Fitting a minibinder to a helical Microcystis protein

How can a small protein cover a greasy surface while satisfying the polar groups around it? This site mixes aromatic and aliphatic side chains on helices with charged residues and exposed loop backbone. The target is a Microcystis protein annotated as "Similarity", possibly just one domain of it, and the binder has 70 residues.

Target sequence: MTEPLSAIVLVTLAIQEFVKSGTGDLAKRFTAEAVAKIPVLWGKIRDRLTGKSLKVNEALAKLESGDSTAIETITKNLDVILDEDSLFAEELRILG

Starting binder: QSKKERFIGANGMRLLRRMADDAKNFPSAGDYAAYVQDKTERFAKASDRLKASGEPISEADEKEFDSIIN

Every structure and binding effect here is computed, and however plausible, none has been measured. Each mutant carries substitutions in the binder and is compared with the baseline, the best design up to that point.

1. What does V36→F + A44→D do in helix 2, where V36 rests on target V35 and A36, and A44 grazes target T23 and G24? The mutant ranks better and becomes the baseline. The pose shifts, and F36 reaches target F18, L26, V35 and I38. D44 hydrogen-bonds to target T23 and the backbone of T23 and G24. Either nonpolar burial or polar pairing could be responsible.

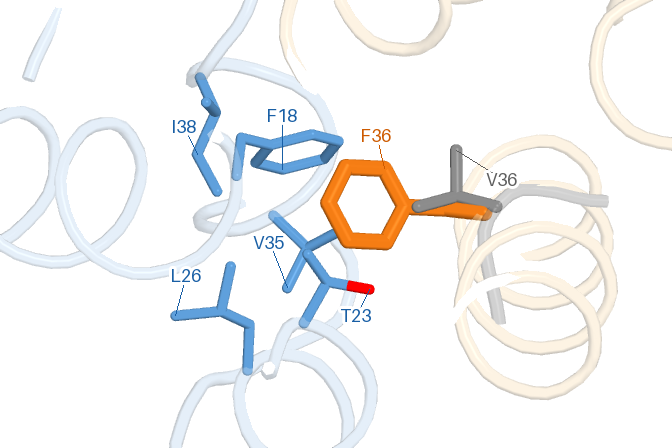
V36→F near target F18, L26, V35 and I38, with the old binder laid onto the new pose (old side chain gray, new orange, target blue). Throughout, dashed lines are the polar contacts of just the one model drawn; a bond that most other predictions lack is treated as absent in the text.

2. R6 in helix 1 leans on target D67, and S47 in helix 2 skims target S21. How does R6→E + S47→D fare? It ranks far worse, and no reliable pose emerges. E6 might be repelled by target D67, but the two substitutions cannot be separated.

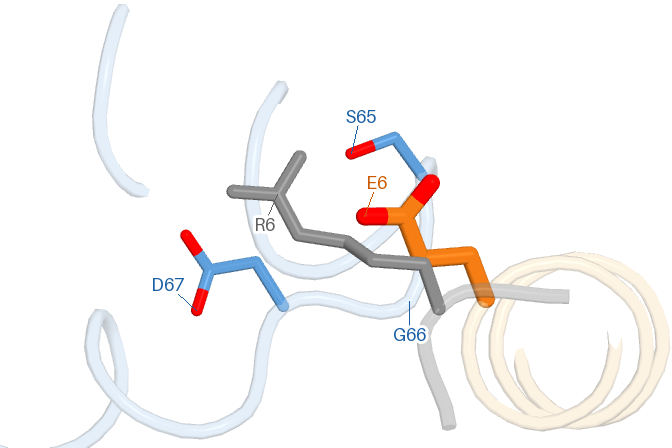
R6→E beside target S65, G66 and D67.

3. L15 in helix 1 lies against target F18. What follows from L15→K? The change is computed to be strongly unfavorable. The complex cannot be placed with confidence, perhaps because a charged amine is a poor replacement for leucine beside a nonpolar ring.

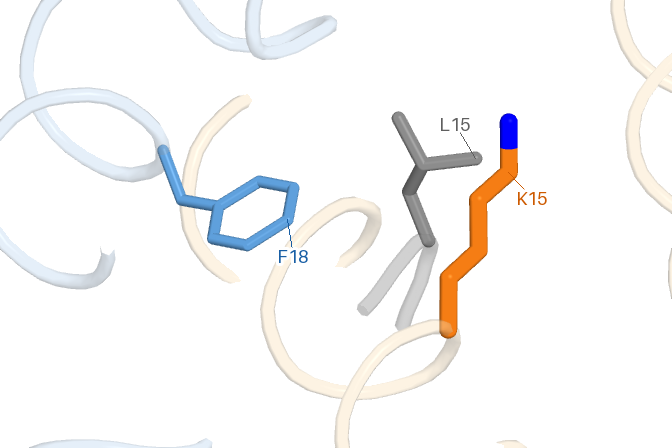
L15→K beside target F18.

4. What about R6→S alone, at the position touching target D67? The modelled interaction gets much weaker. Serine only brushes target S65 and G66. Since both mutants lacking R6 fare badly, arginine's reach and positive charge probably suit this acidic loop.

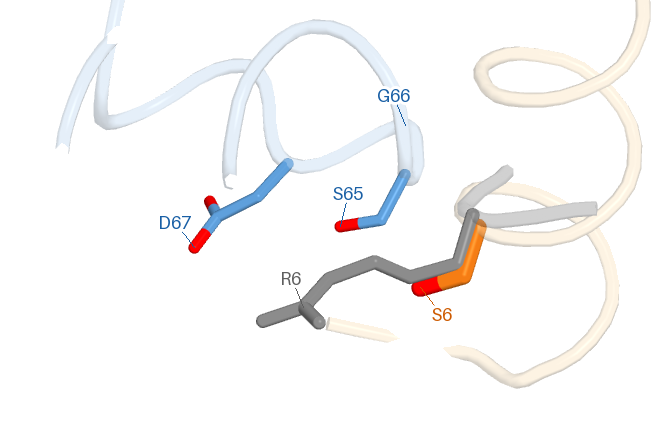
R6→S near target S65, G66 and D67.

5. Q1, in the binder's terminal loop, touches target D67 and hydrogen-bonds to the backbone of target G66 and S68. How does Q1→P compare? It ranks worse. Proline makes only faint contact with target D67, S68 and T69, and the lost hydrogen bonds are the likely cost.

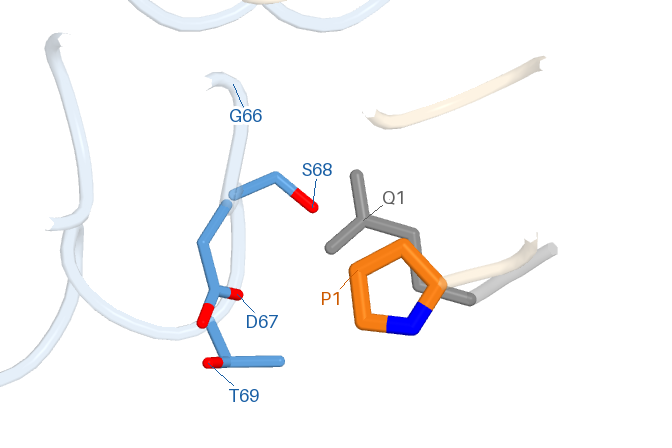
Q1→P near target G66, D67, S68 and T69.

6. G9 in helix 1 just grazes target F18, V19 and G66. What is the effect of G9→D? The mutant ranks far worse and has no dependable pose. A carboxylate here would probably lose its surrounding water without finding a good partner.

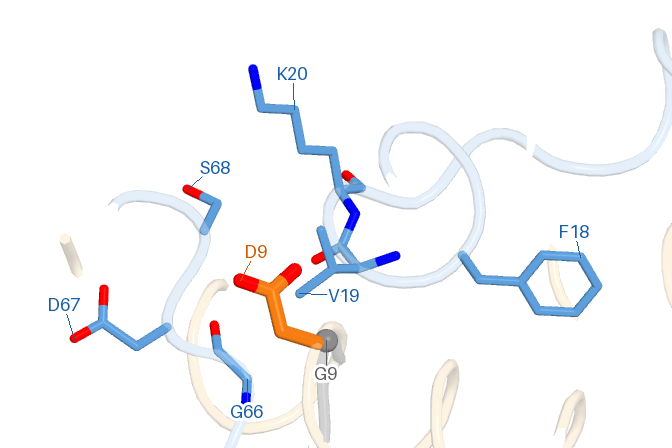
G9→D laid onto the earlier design's pose, near target F18, V19, G66 and D67.

7. Where does A20→M lead, given that this helix 1 alanine sits against target P39? It is computed to be highly unfavorable, leaving the binding pose uncertain. Methionine may be too long for a spot where the helices approach closely.

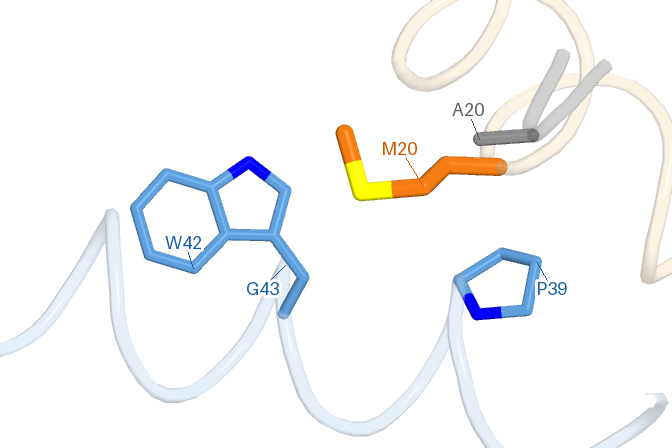
A20→M near target P39, W42 and G43.

8. R17 in helix 1 forms a salt bridge with target E64 and lies near the like charge of target R46. What does R17→N bring? The modelled interaction gets stronger, and this mutant is the new baseline. In a shifted pose, N17 hydrogen-bonds to target W42, R46 and E64. Binder D21 gains a salt bridge to target R46, while binder L16 and M19 meet target P39. Relieving repulsion while keeping polar partners appears to outweigh the lost ion pair.

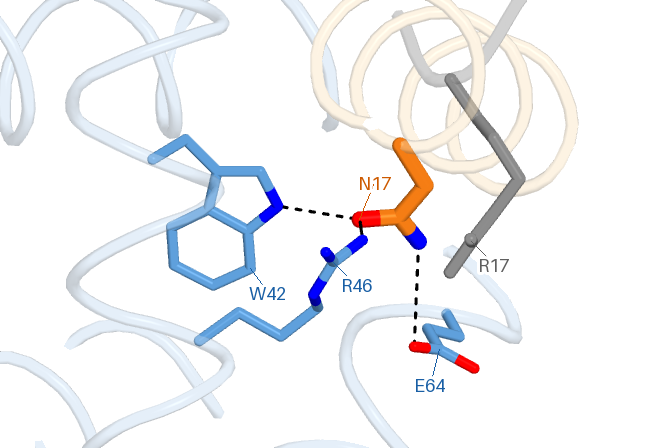
R17→N among target W42, R46 and E64.

9. D44 hydrogen-bonds to target T23 and G24. What happens on reverting it with D44→A? The ranking is about the same, so D44 stays. Alanine loses those bonds, but binder T40 gains a backbone hydrogen bond with target T23, and binder F43 meets target G22. These may compensate, and the aspartate looks dispensable in this background.

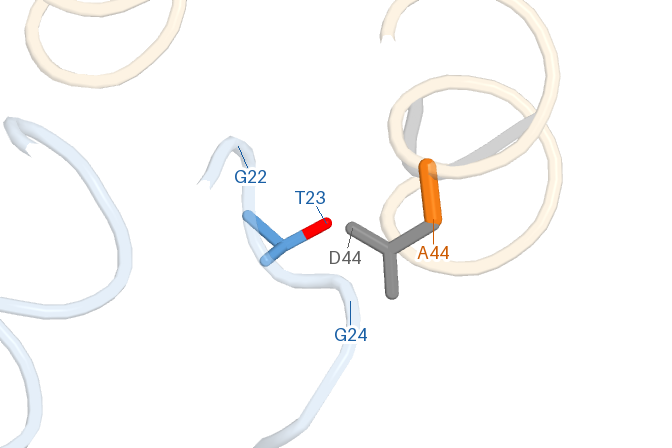
D44→A beside target G22, T23 and G24.

10. E5 in helix 1 lightly touches target V19. Does E5→Q matter? The change is computed to be neutral and is not kept. Q5 hydrogen-bonds to the backbone of target K20, and binder R6 to that of target S65. Such bonds may merely replace bonds to water.

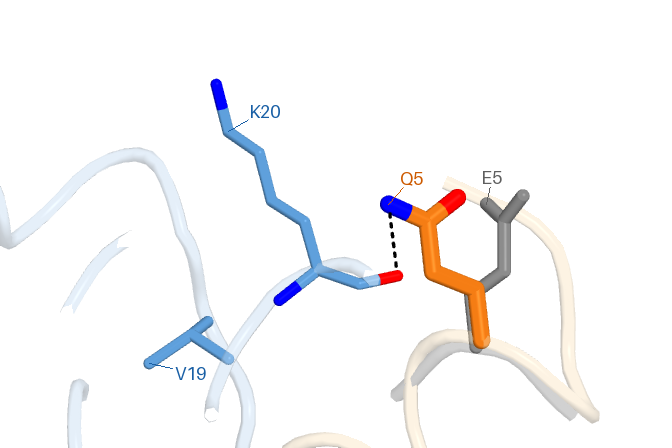
E5→Q near target V19 and K20.

11. With G9 skimming target F18, V19 and G66, and D44 bonded to target T23 and G24, how does G9→A + D44→R rank? It comes out level, and the baseline stands. A9 settles against target V19 and G66, while R44 scarcely reaches target T23 and G24. Both changes may be harmless, or a gain may cancel a loss.

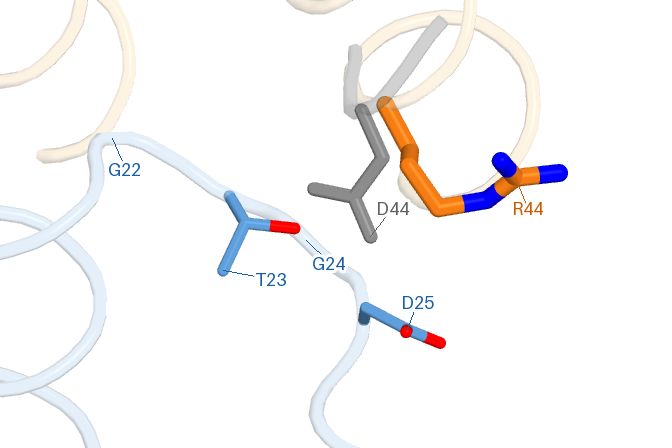
D44→R near target G22, T23, G24 and D25.

12. F36 now rests on target V35, A36 and P39. What comes of F36→L? The modelled interaction weakens greatly. Leucine retains only target A36, while binder N17 loses its bond to target E64 and binder A20 leaves target P39. Leucine is still nonpolar, so its shape may be what disturbs the fit.

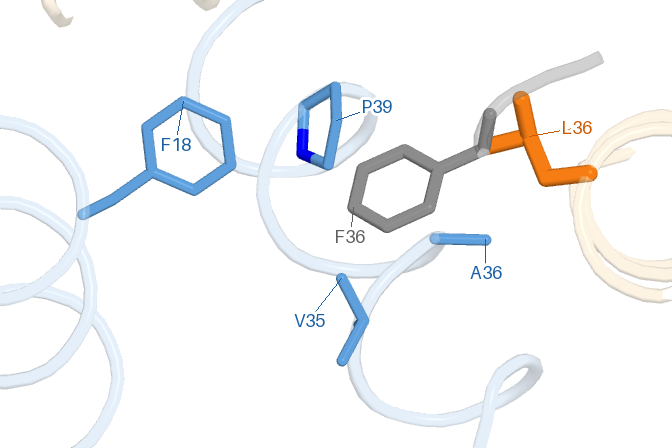
F36→L near target F18, V35, A36 and P39.

13. K51 in helix 2 touches target S21 and hydrogen-bonds to its backbone. How does K51→N do? The ranking hardly moves, and K51 is retained. Asparagine has no lasting contact with the target, which suggests that the lysine's bond contributes little.

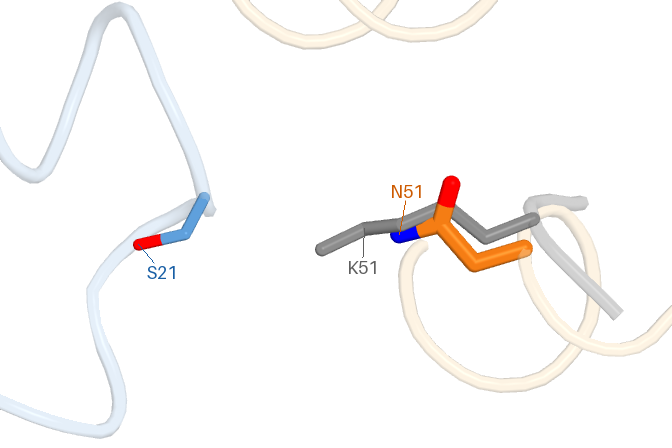
K51→N near target S21.

14. What if F36→V restores the starting residue against target V35, A36 and P39? This is computed to be favorable and becomes the baseline. Valine keeps all three contacts, and binder Y32 moves from target P39 to V40. Size alone cannot explain valine and phenylalanine both beating leucine. Valine's compact branch may fit this pose best, though the contacts do not settle why.

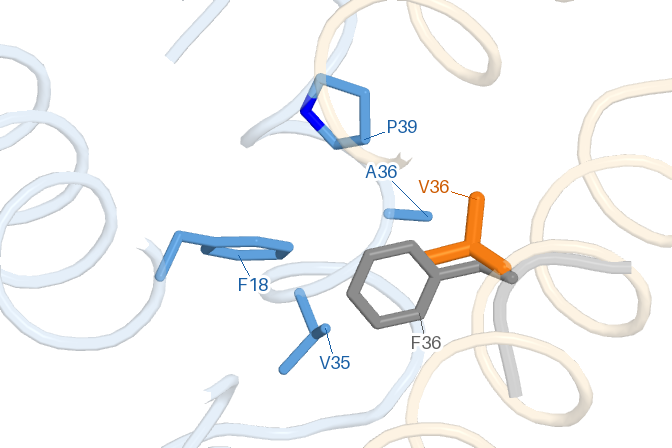
F36→V near target F18, V35, A36 and P39.

15. In helix 1, L15 now only brushes target F18, while L16 nestles among target F18, I38, P39 and W42. What does L15→V + L16→R do? The mutant ranks far worse. The pose moves, V15 loses steady contact, and R16 lies by target F18 and V19, hydrogen-bonding to the F18 backbone. Replacing leucine with a charge in that nonpolar cluster is the likelier cause, although V15 may contribute.

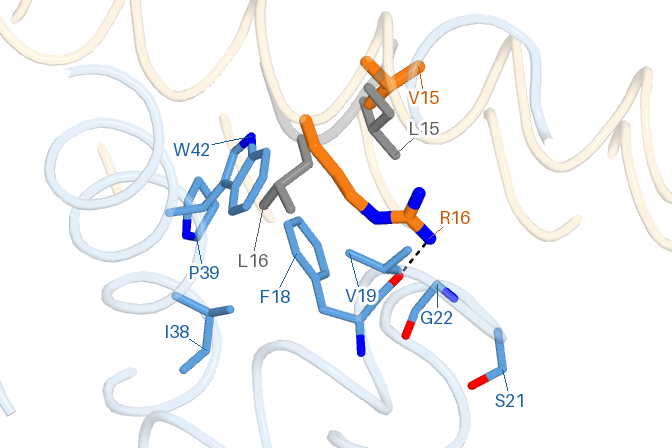
L15→V + L16→R near target F18, V19, I38, P39 and W42.

16. A23 in helix 1 has slight contact with target V40. What difference does A23→S make? The modelled interaction is essentially unchanged, so alanine stays. Serine touches target V40 just as lightly, suggesting a peripheral position with room for a hydroxyl.

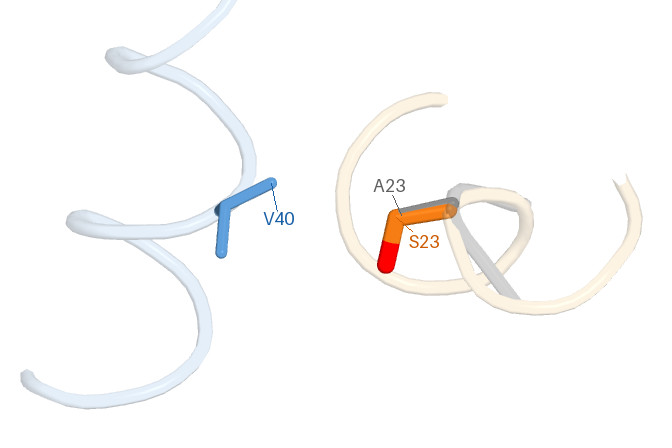
A23→S beside target V40.

17. G12 in helix 1 grazes target F18, and Q37 in helix 2 grazes target A32. How does G12→L + Q37→D perform? It ranks worse. L12 presses against target F18 and D37 makes no stable contact, while binder L16, M13 and F43 lose target F18, V19 and T23, respectively. The added bulk may displace its neighbors, but neither substitution is tested alone.

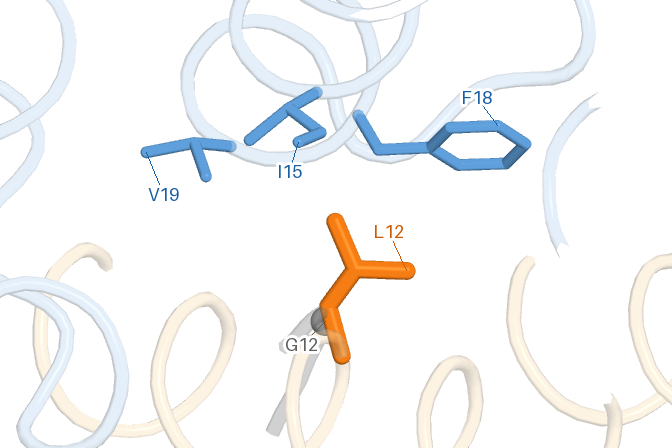
G12→L near target I15, F18 and V19.

18. What does G9→L do where glycine lightly meets target F18, V19 and G66? The modelled interaction gets stronger, and the substitution is kept. L9 contacts target K20, L63, G66 and S68. Binder M13 trades target V19 and E64 for I15, and binder L16 gains target V19. Leucine probably fills a space that alanine is too short to exploit and aspartate too polar to occupy.

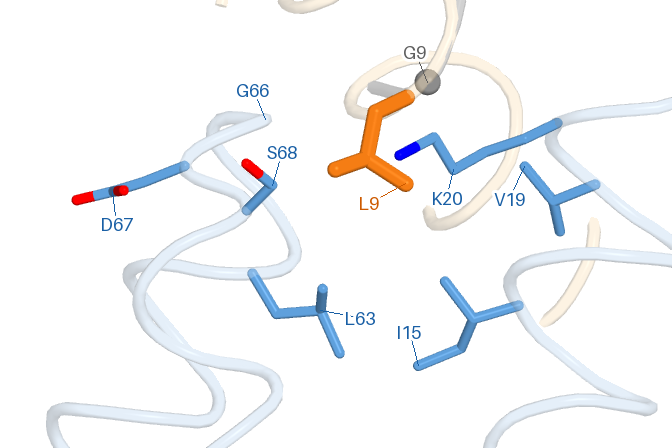
G9→L among target V19, K20, L63, G66 and S68.

That mutant is the best overall. With G9→L + R17→N + A44→D relative to the start, it ranks far better, and its interface is predicted with confidence.

Final binder: QSKKERFILANGMRLLNRMADDAKNFPSAGDYAAYVQDKTERFDKASDRLKASGEPISEADEKEFDSIIN

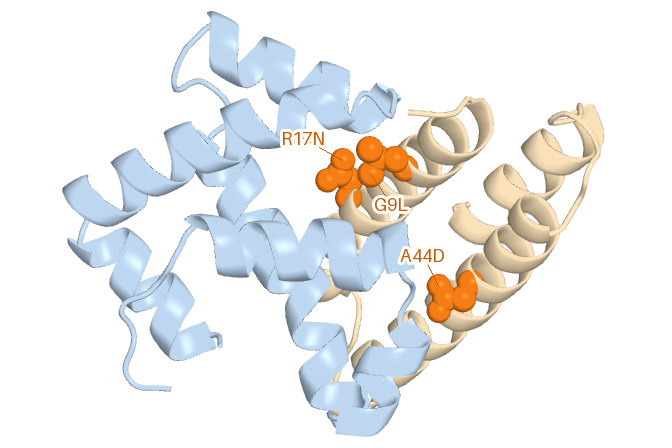
The final complex, with the target pale blue, the binder pale orange and the side chains that differ from the start as orange spheres.

For this target, the predictions favor a nonpolar core with well-matched polar edges. On binder helix 1, L9, M13, L16 and M19 cover the surface around target F18, V19, P39, W42 and L63. On helix 2, Y32 and V36 meet the target's A36 region, with valine preferred at 36.

At the edges, they favor a neutral hydrogen-bonding residue at binder 17 beside target W42 and R46, where binder D21 supplies a salt bridge. Binder R6 and Q1 are worth keeping against the target's G66–S68 stretch. Binder positions 5, 23, 44 and 51 tolerate the changes tried, so a hydrogen bond there is no assurance of a predicted gain.

The predictions disfavor aspartate at binder 9, lysine at 15, arginine at 17, methionine at 20 and leucine at 36. Paired substitutions also hint, less firmly, against charge at 16 and bulk at 12.